The target is an MGMT family protein from Micrococcaceae, or possibly one domain of it.

Target sequence: MQEEYVEAVLAVAELIPESKVLSYGDIAALLDSGGPRQVGAVMSAHGNAVAWWRVIRASGDAPQGHEWQALEHYRQESTALRGDTAAAPVPGKNPPWRVDMKSARWNPQEAEFKLIDAVAGTLHAASDSDPDDTVGSVGSGDSEDTVDSGVRMSEPRDELRL

The starting design, a minibinder of 66 residues: SWERRSAFLKEQAGITADELVAIGGLSETEQFQAIEAMGRRLEEEYGASPVMFIAYALRALRERLQ

Predicted structure:
Amino acid sequence: MQEEYVEAVLAVAELIPESKVLSYGDIAALLDSGGPRQVGAVMSAHGNAVAWWRVIRASGDAPQGHEWQALEHYRQESTALRGDTAAAPVPGKNPPWRVDMKSARWNPQEAEFKLIDAVAGTLHAASDSDPDDTVGSVGSGDSEDTVDSGVRMSEPRDELRL
Amino acid sequence: SWERRSAFLKEQAGITADELVAIGGLSETEQFQAIEAMGRRLEEEYGASPVMFIAYALRALRERLQ
């Protein structure tokens, strides 16, 4: 179960084109499984095998602790950035730049969505075929998609921003 | 389930079940194009992720057709 999820997350990450990014929540939505925290845990533990700088927070913040290494990749790939990219690293401070999500977020085409849907289908088929998969997968539906803001239905767009 | 997904889309994006049903009557490519256009509008108006919206909406339509 966890191994299949790890493989699915990394497979989607490998599809992200040069100069484009997805948020952790985007990947969870594409897989119809888990949420941004679970995707983030996969990337933290296994991301070194893929272009990990292309999977980031919805805010545009690069992976924590690796922001300046990620900046080298963004420059090489011409990933759209905003803020002061010329500033030197300051230990313990967030960088004064982030990825410009409006410009850099990958918008897959229909064929690419079909590829991703095939990955999600493999993940869900593995869940269905394992009789010991009694743990309610944290990605078995909407459990991780809900923002714990305490705000009721009056802000329906918050989940779509993750 | 269709009921859960359509309620979610109405609550989160203001997309009615009637709009989704109408889109479901189109070809697959036309469904994708309509949903993609909605996602771009939601991004521009509210900053919502078009990827998350498109993924969720396509699954809602698929579940209704099953």

The site is built from helices and neighbouring loops. It offers a nonpolar surface, including Leu22, Ala29, Leu30 and Phe113, among the acidic side chains of Asp26, Asp32, Glu110 and Asp117. The starting binder meets it mainly with helix 3, supported by helix 2. All structures and binding effects described here are computed predictions, however plausible, and none has been measured.

Step 1 makes the swaps Q12D and V51M, and the call on predicted binding is far worse. In the starting design, binder Val51 on helix 3 nestles against target Leu22, Asp26 and Leu30, while Gln12 on helix 1 has no lasting contact. The variant cannot be placed reliably on the target. Methionine may be too long for the space valine fills, though the new acid at position 12 could also contribute.

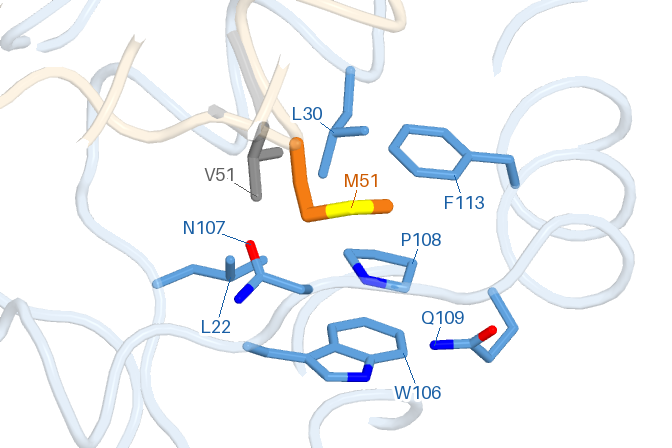
V51M laid onto the earlier pose, with the old side chain gray, the new one orange, and target residues including Leu22, Leu30 and Phe113 blue. The close-ups each come from a single predicted structure, whose polar contacts are dashed; the discussion ignores those that don't recur across predictions.

A note on step 2, E36D with V51A: modelled binding goes down sharply. Binder Glu36 on helix 2 only grazes target Gln109 beforehand, so the shrinking of Val51 is the likelier cause, although there is no dependable pose to inspect. With a longer and a shorter replacement both appearing in losing pairs, position 51 seems to need a close fit.

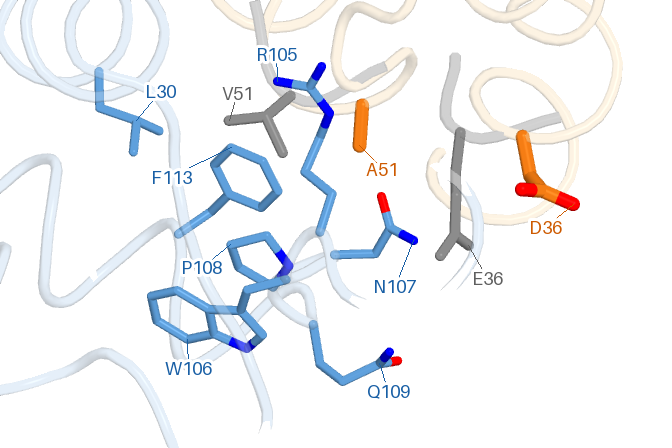
V51A and E36D laid onto the earlier pose, near target Leu30, Gln109 and Phe113.

In step 3, the variant with F8Y and L58R gives a predicted affinity gain. Binder Leu58 on helix 3 has no regular partner, whereas Arg58 lies against target Phe113 and forms a salt bridge with Asp117. Arginine plausibly suits this spot because its long stem can cover a ring while its charged tip reaches an acid. On helix 1, Tyr8 brushes target Glu155 and Pro156, where Phe8 made no stable contact. The pose moves, and both swaps enter the running best.

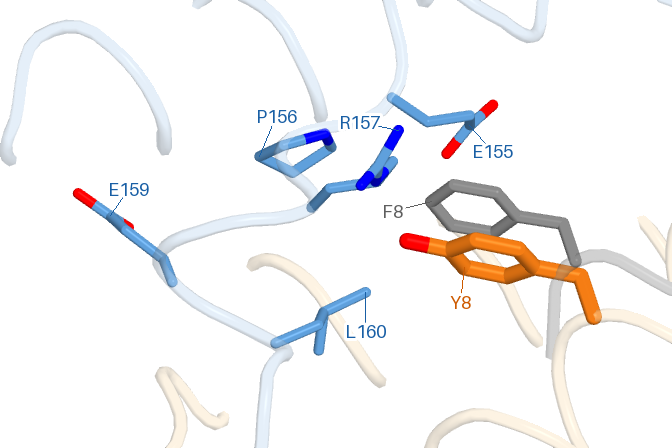
F8Y with target Glu155, Pro156 and Leu160.

For step 4, consider Y8F with E36Q, which tends to leave predicted binding alone. In an adjusted pose, the restored Phe8 rests on target Leu160, and binder Met52 picks up Leu162. Gln36 skims target Asn107, Pro108 and Gln109, where Glu36 had no firm contact. The tyrosine appears dispensable, which points to Arg58 as the more useful swap of step 3. The running best keeps Tyr8 and Glu36.

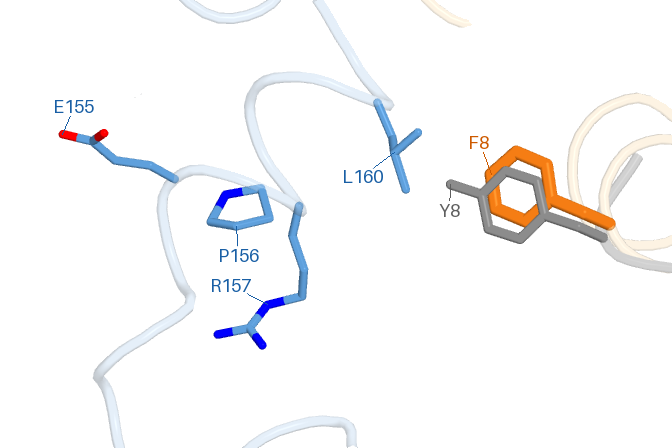
Y8F with target Glu155, Pro156 and Leu160.

Step 5 assesses S27T with E36Q, and the computed verdict is neutral. Binder position 27 lies in a loop and does not engage the target as either serine or threonine. The pose shifts and Gln36 gains a hydrogen bond to target Gln109, but such a bond may do little more than replace one to water. Neither swap is kept.

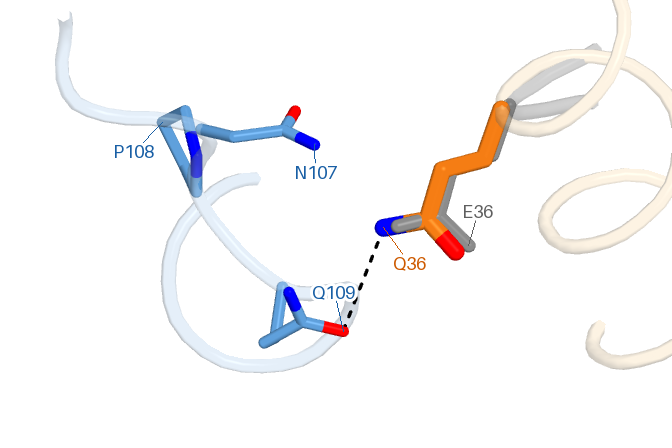
E36Q with target Asn107, Pro108 and Gln109.

In step 6, modelling E36Q and R40E against the target places the pair level with the running best. Binder Gln36 again bonds to target Gln109, and Glu40 on helix 2 comes just within reach of Asn107, where Arg40 had no partner. As the binder resettles, its Ser49 also leans on target Arg105. These added contacts bring no net benefit, and the step 3 design stays.

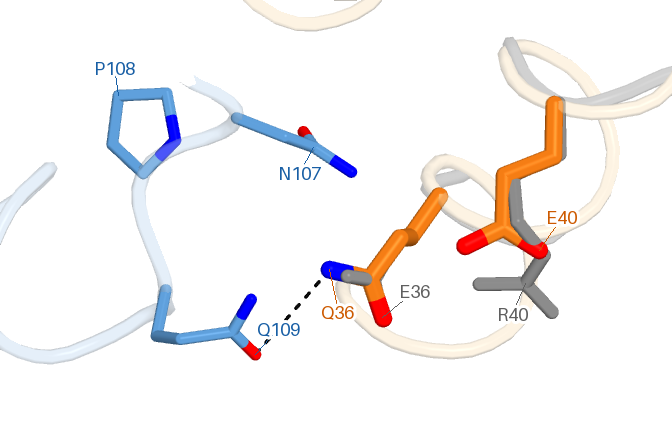
E36Q and R40E beside target Asn107, Pro108 and Gln109.

Step 7 pairs F32L with R62T, and the call on predicted binding is much worse. Binder Phe32 on helix 2 spreads across target Gln109, Glu110 and Phe113, but leucine retains only Glu110. On helix 3, Thr62 loses the salt bridge that Arg62 makes with target Asp117. Either loss could explain the result, and a new contact between binder Val51 and target Arg105 in the altered pose does not compensate.

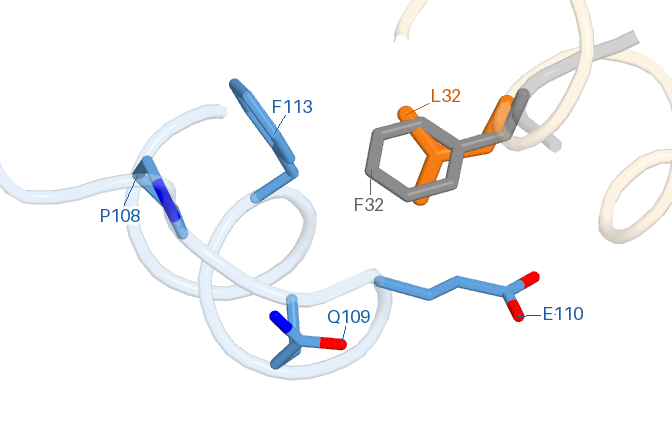
F32L with target Gln109, Glu110 and Phe113.

A note on step 8, E28D with F32R: expected binding drops steeply. Asp28 on helix 2 withdraws a binder acid from beside target Glu110, and Arg32 forms a salt bridge with that same residue, both of which look helpful. However, position 32 gives up target Gln109 and Phe113. As the pose changes, binder Thr29 loses its hydrogen bond to Glu110 and Met52 leaves Asp26, although Pro50 gains contact with Arg105. Taken with step 7, this suggests that the broad aromatic face is worth more than a charge pair.

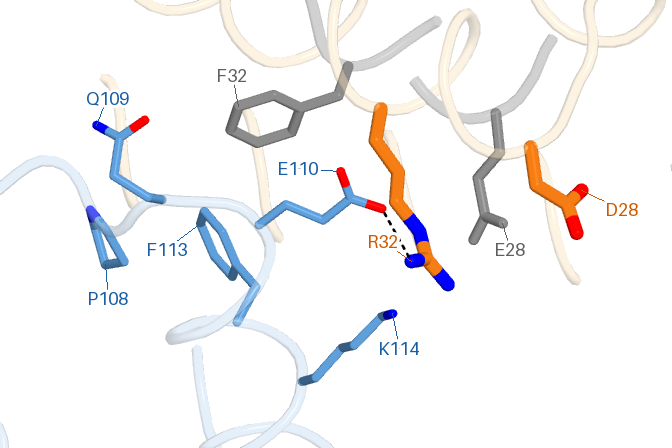
F32R and E28D with target Glu110, Phe113 and Lys114.

In step 9, the variant with Q12R and R58L shows a large loss of predicted affinity. Returning to leucine removes the binder side chain that spans target Phe113 and Asp117, while Gln12 has no contact to lose. No trustworthy pose emerges. Losing Arg58 probably matters, but the starting design docks with Leu58, so Arg12 may share the blame.

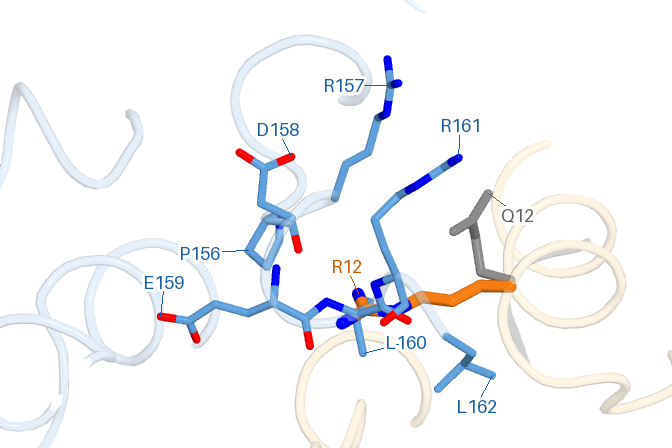
Q12R laid onto the earlier pose, near the target stretch from Pro156 to Leu162.

For step 10, consider V51D with M52L, which is predicted to worsen binding severely. In the running best, binder Val51 sits against target Leu22, Asp26 and Leu30, and Met52 covers Gly25, Asp26 and Ala29. The variant's placement is uncertain, but aspartate would put a negative charge beside two leucines and another acid, which is likely to be costly. The effect of the branched leucine at position 52 cannot be separated from this.

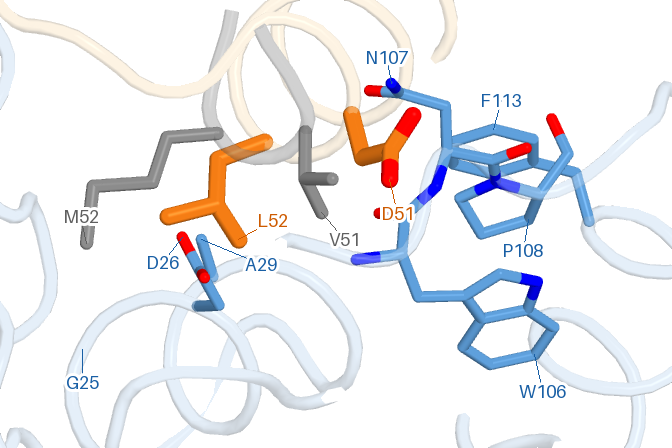
M52L and V51D laid onto the earlier pose, near target Gly25, Asp26, Ala29 and Phe113.

Step 11 assesses L20I with E28R, and the computed verdict is a large gain. Binder Glu28 sits close to the like charge of target Glu110, and arginine presumably relieves that repulsion, though it makes only glancing contact. Position 20 on helix 1 stays off the target before and after. The binder repositions so that its Trp2 settles onto target Gly25, Ala28 and Gly35, while its Arg5 loses a salt bridge to Asp32 and its Thr29 loses the bond to Glu110. Neither swap is tested alone, and both pass into the running best.

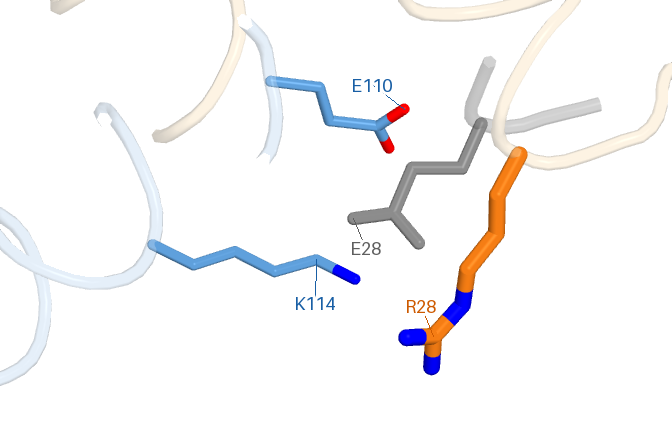
E28R with target Glu110 and Lys114.

In step 12, modelling W2F and R5E places the pair far below the running best. Binder Trp2 on helix 1 covers target Gly25, Ala28, Gly35 and Pro36, small residues that leave room for a broad, flat ring. In the changed pose, phenylalanine holds none of them. Position 5 has no persistent contact either way, but reversing its charge near an acidic site could add to the damage.

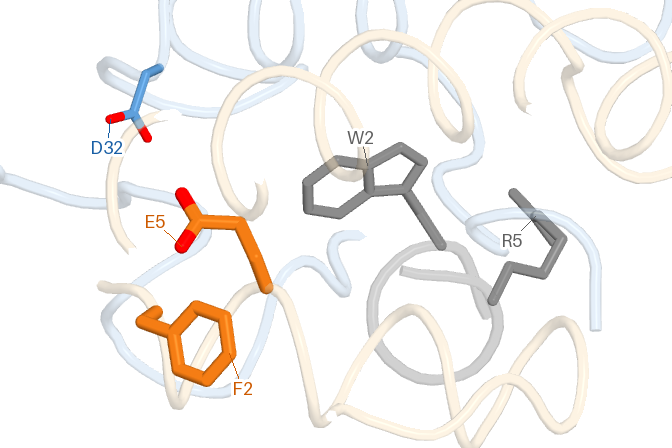
W2F and R5E near target Asp32, with the old binder laid onto the new pose.

Step 13 combines W2Y with R58L, and the call on expected binding is far worse. The swaps replace both the binder's indole on the patch around target Gly35 and its arginine at Phe113 and Asp117. The variant finds no convincing pose. With two interface positions changed together, it remains unclear whether tyrosine alone could serve at position 2.

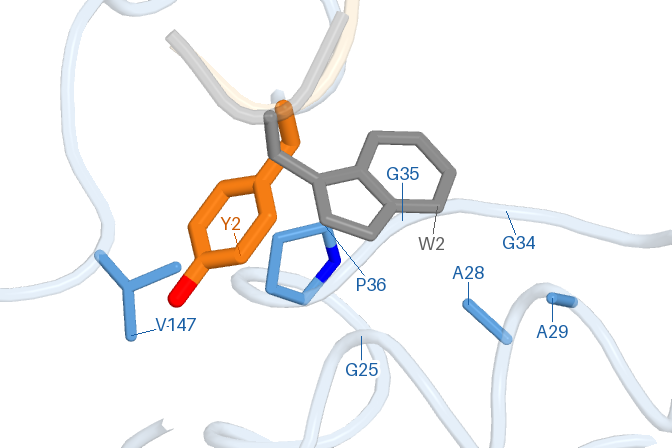
W2Y laid onto the earlier pose, near target Gly25, Ala28, Gly35 and Pro36.

A note on step 14, R5Q with E43K: modelled binding goes down a long way. In the running best, binder Arg5 has no fixed partner, and Glu43 on helix 2 only brushes target Lys102. The variant has no reliable pose, and these sparse contacts do not explain so large a fall. Longer-range electrostatics may be involved, since Lys43 could repel Lys102 and Gln5 removes a positive charge near an acidic surface.

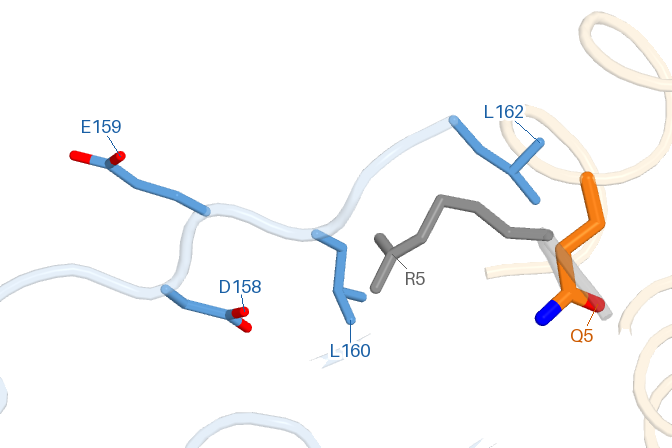
R5Q with target Asp158, Glu159, Leu160 and Leu162.

In step 15, the variant with R5E and E36Q suffers a heavy loss of predicted affinity. The pose moves, and binder Glu5 ends up near target Asp32, acid beside acid. Position 36 merely trades a faint contact with target Gln109 for faint ones with Asn107 and Pro108. Because E36Q appears in the neutral steps 4 to 6, repulsion at position 5 is the likelier cause.

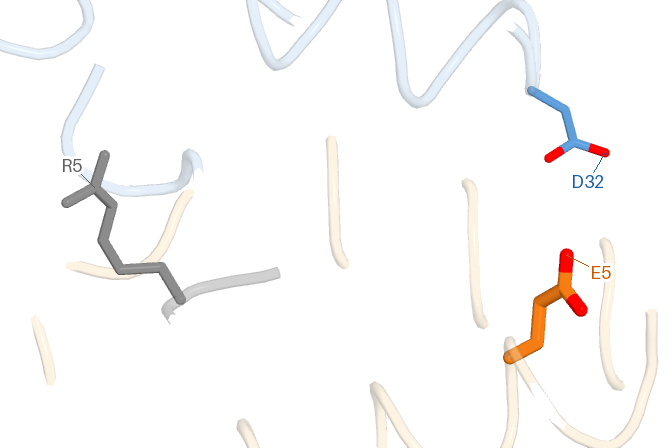
R5E near target Asp32, with the old binder laid onto the new pose.

For step 16, consider I20L with G39A, which is expected to weaken binding greatly. Neither binder position, on helices 1 and 2 respectively, engages the target before or after. Yet binder Trp2 lifts off target Gly25, Ala28 and Gly35, and Arg5 regains its salt bridge with Asp32, partly undoing the rearrangement of step 11. Different branching at position 20 or the added methyl at 39 may alter how the binder's helices fit together, and so where Trp2 lands.

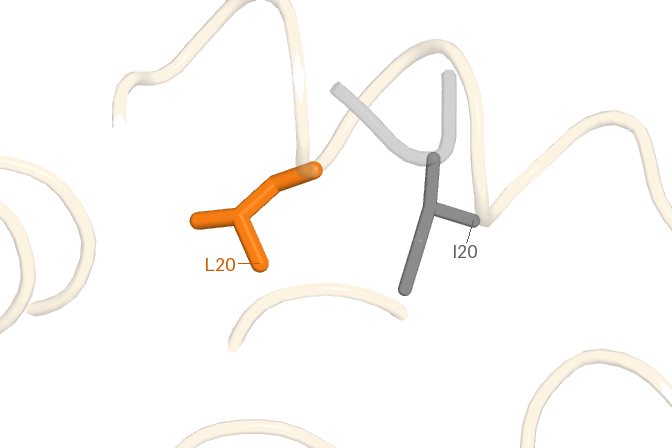
I20L with the old binder laid onto the new pose and no target residue close enough to draw.

The best design overall is the one from step 11, carrying F8Y, L20I, E28R and L58R. It is predicted to bind far better than the start, and its interface is modelled with confidence.

Final sequence: SWERRSAYLKEQAGITADEIVAIGGLSRTEQFQAIEAMGRRLEEEYGASPVMFIAYARRALRERLQ

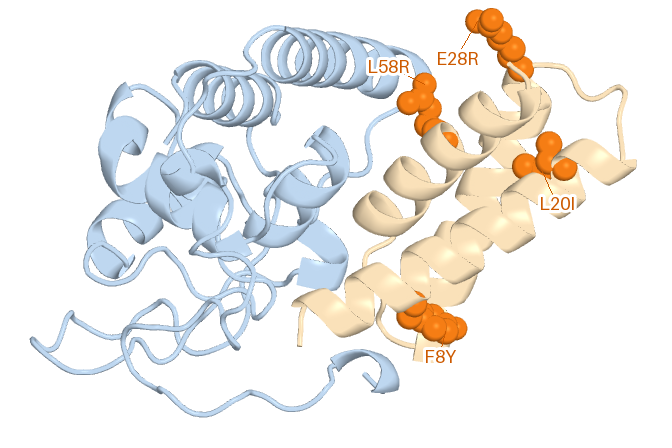
The whole final complex, with the target pale blue, the binder pale orange and the side chains that differ from the start as orange spheres.

The predictions favor a binder with a closely fitted nonpolar centre and positive charge around it. On helix 3, compact Val51 fits against target Leu22, Asp26 and Leu30, while Met52, Ala55 and Tyr56 cover the surface at Gly25, Ala29 and Leu30. Just before that helix, Ser49 hydrogen bonds to target Asp26 and Arg105. Broad aromatic side chains appear to be preferred at binder Phe32, which joins Ile54 on target Phe113, and at Trp2, over target Gly35 and Pro36. Arginines meet the acids, with binder Arg58 and Arg62 pairing with Asp117 and Arg59 with Asp32, and the predictions also support keeping Arg5 and Arg28.

Since every swap is tested in a pair, the cautions are inferences. The predictions argue against resizing or charging binder Val51, replacing Trp2 or Phe32, shortening the arginines at target Asp117, and placing acids near target Asp32 or Glu110. Extra polar contacts from binder positions 36 and 40 offer little, while Ile20 and Gly39 are best kept together even though neither lies in the interface.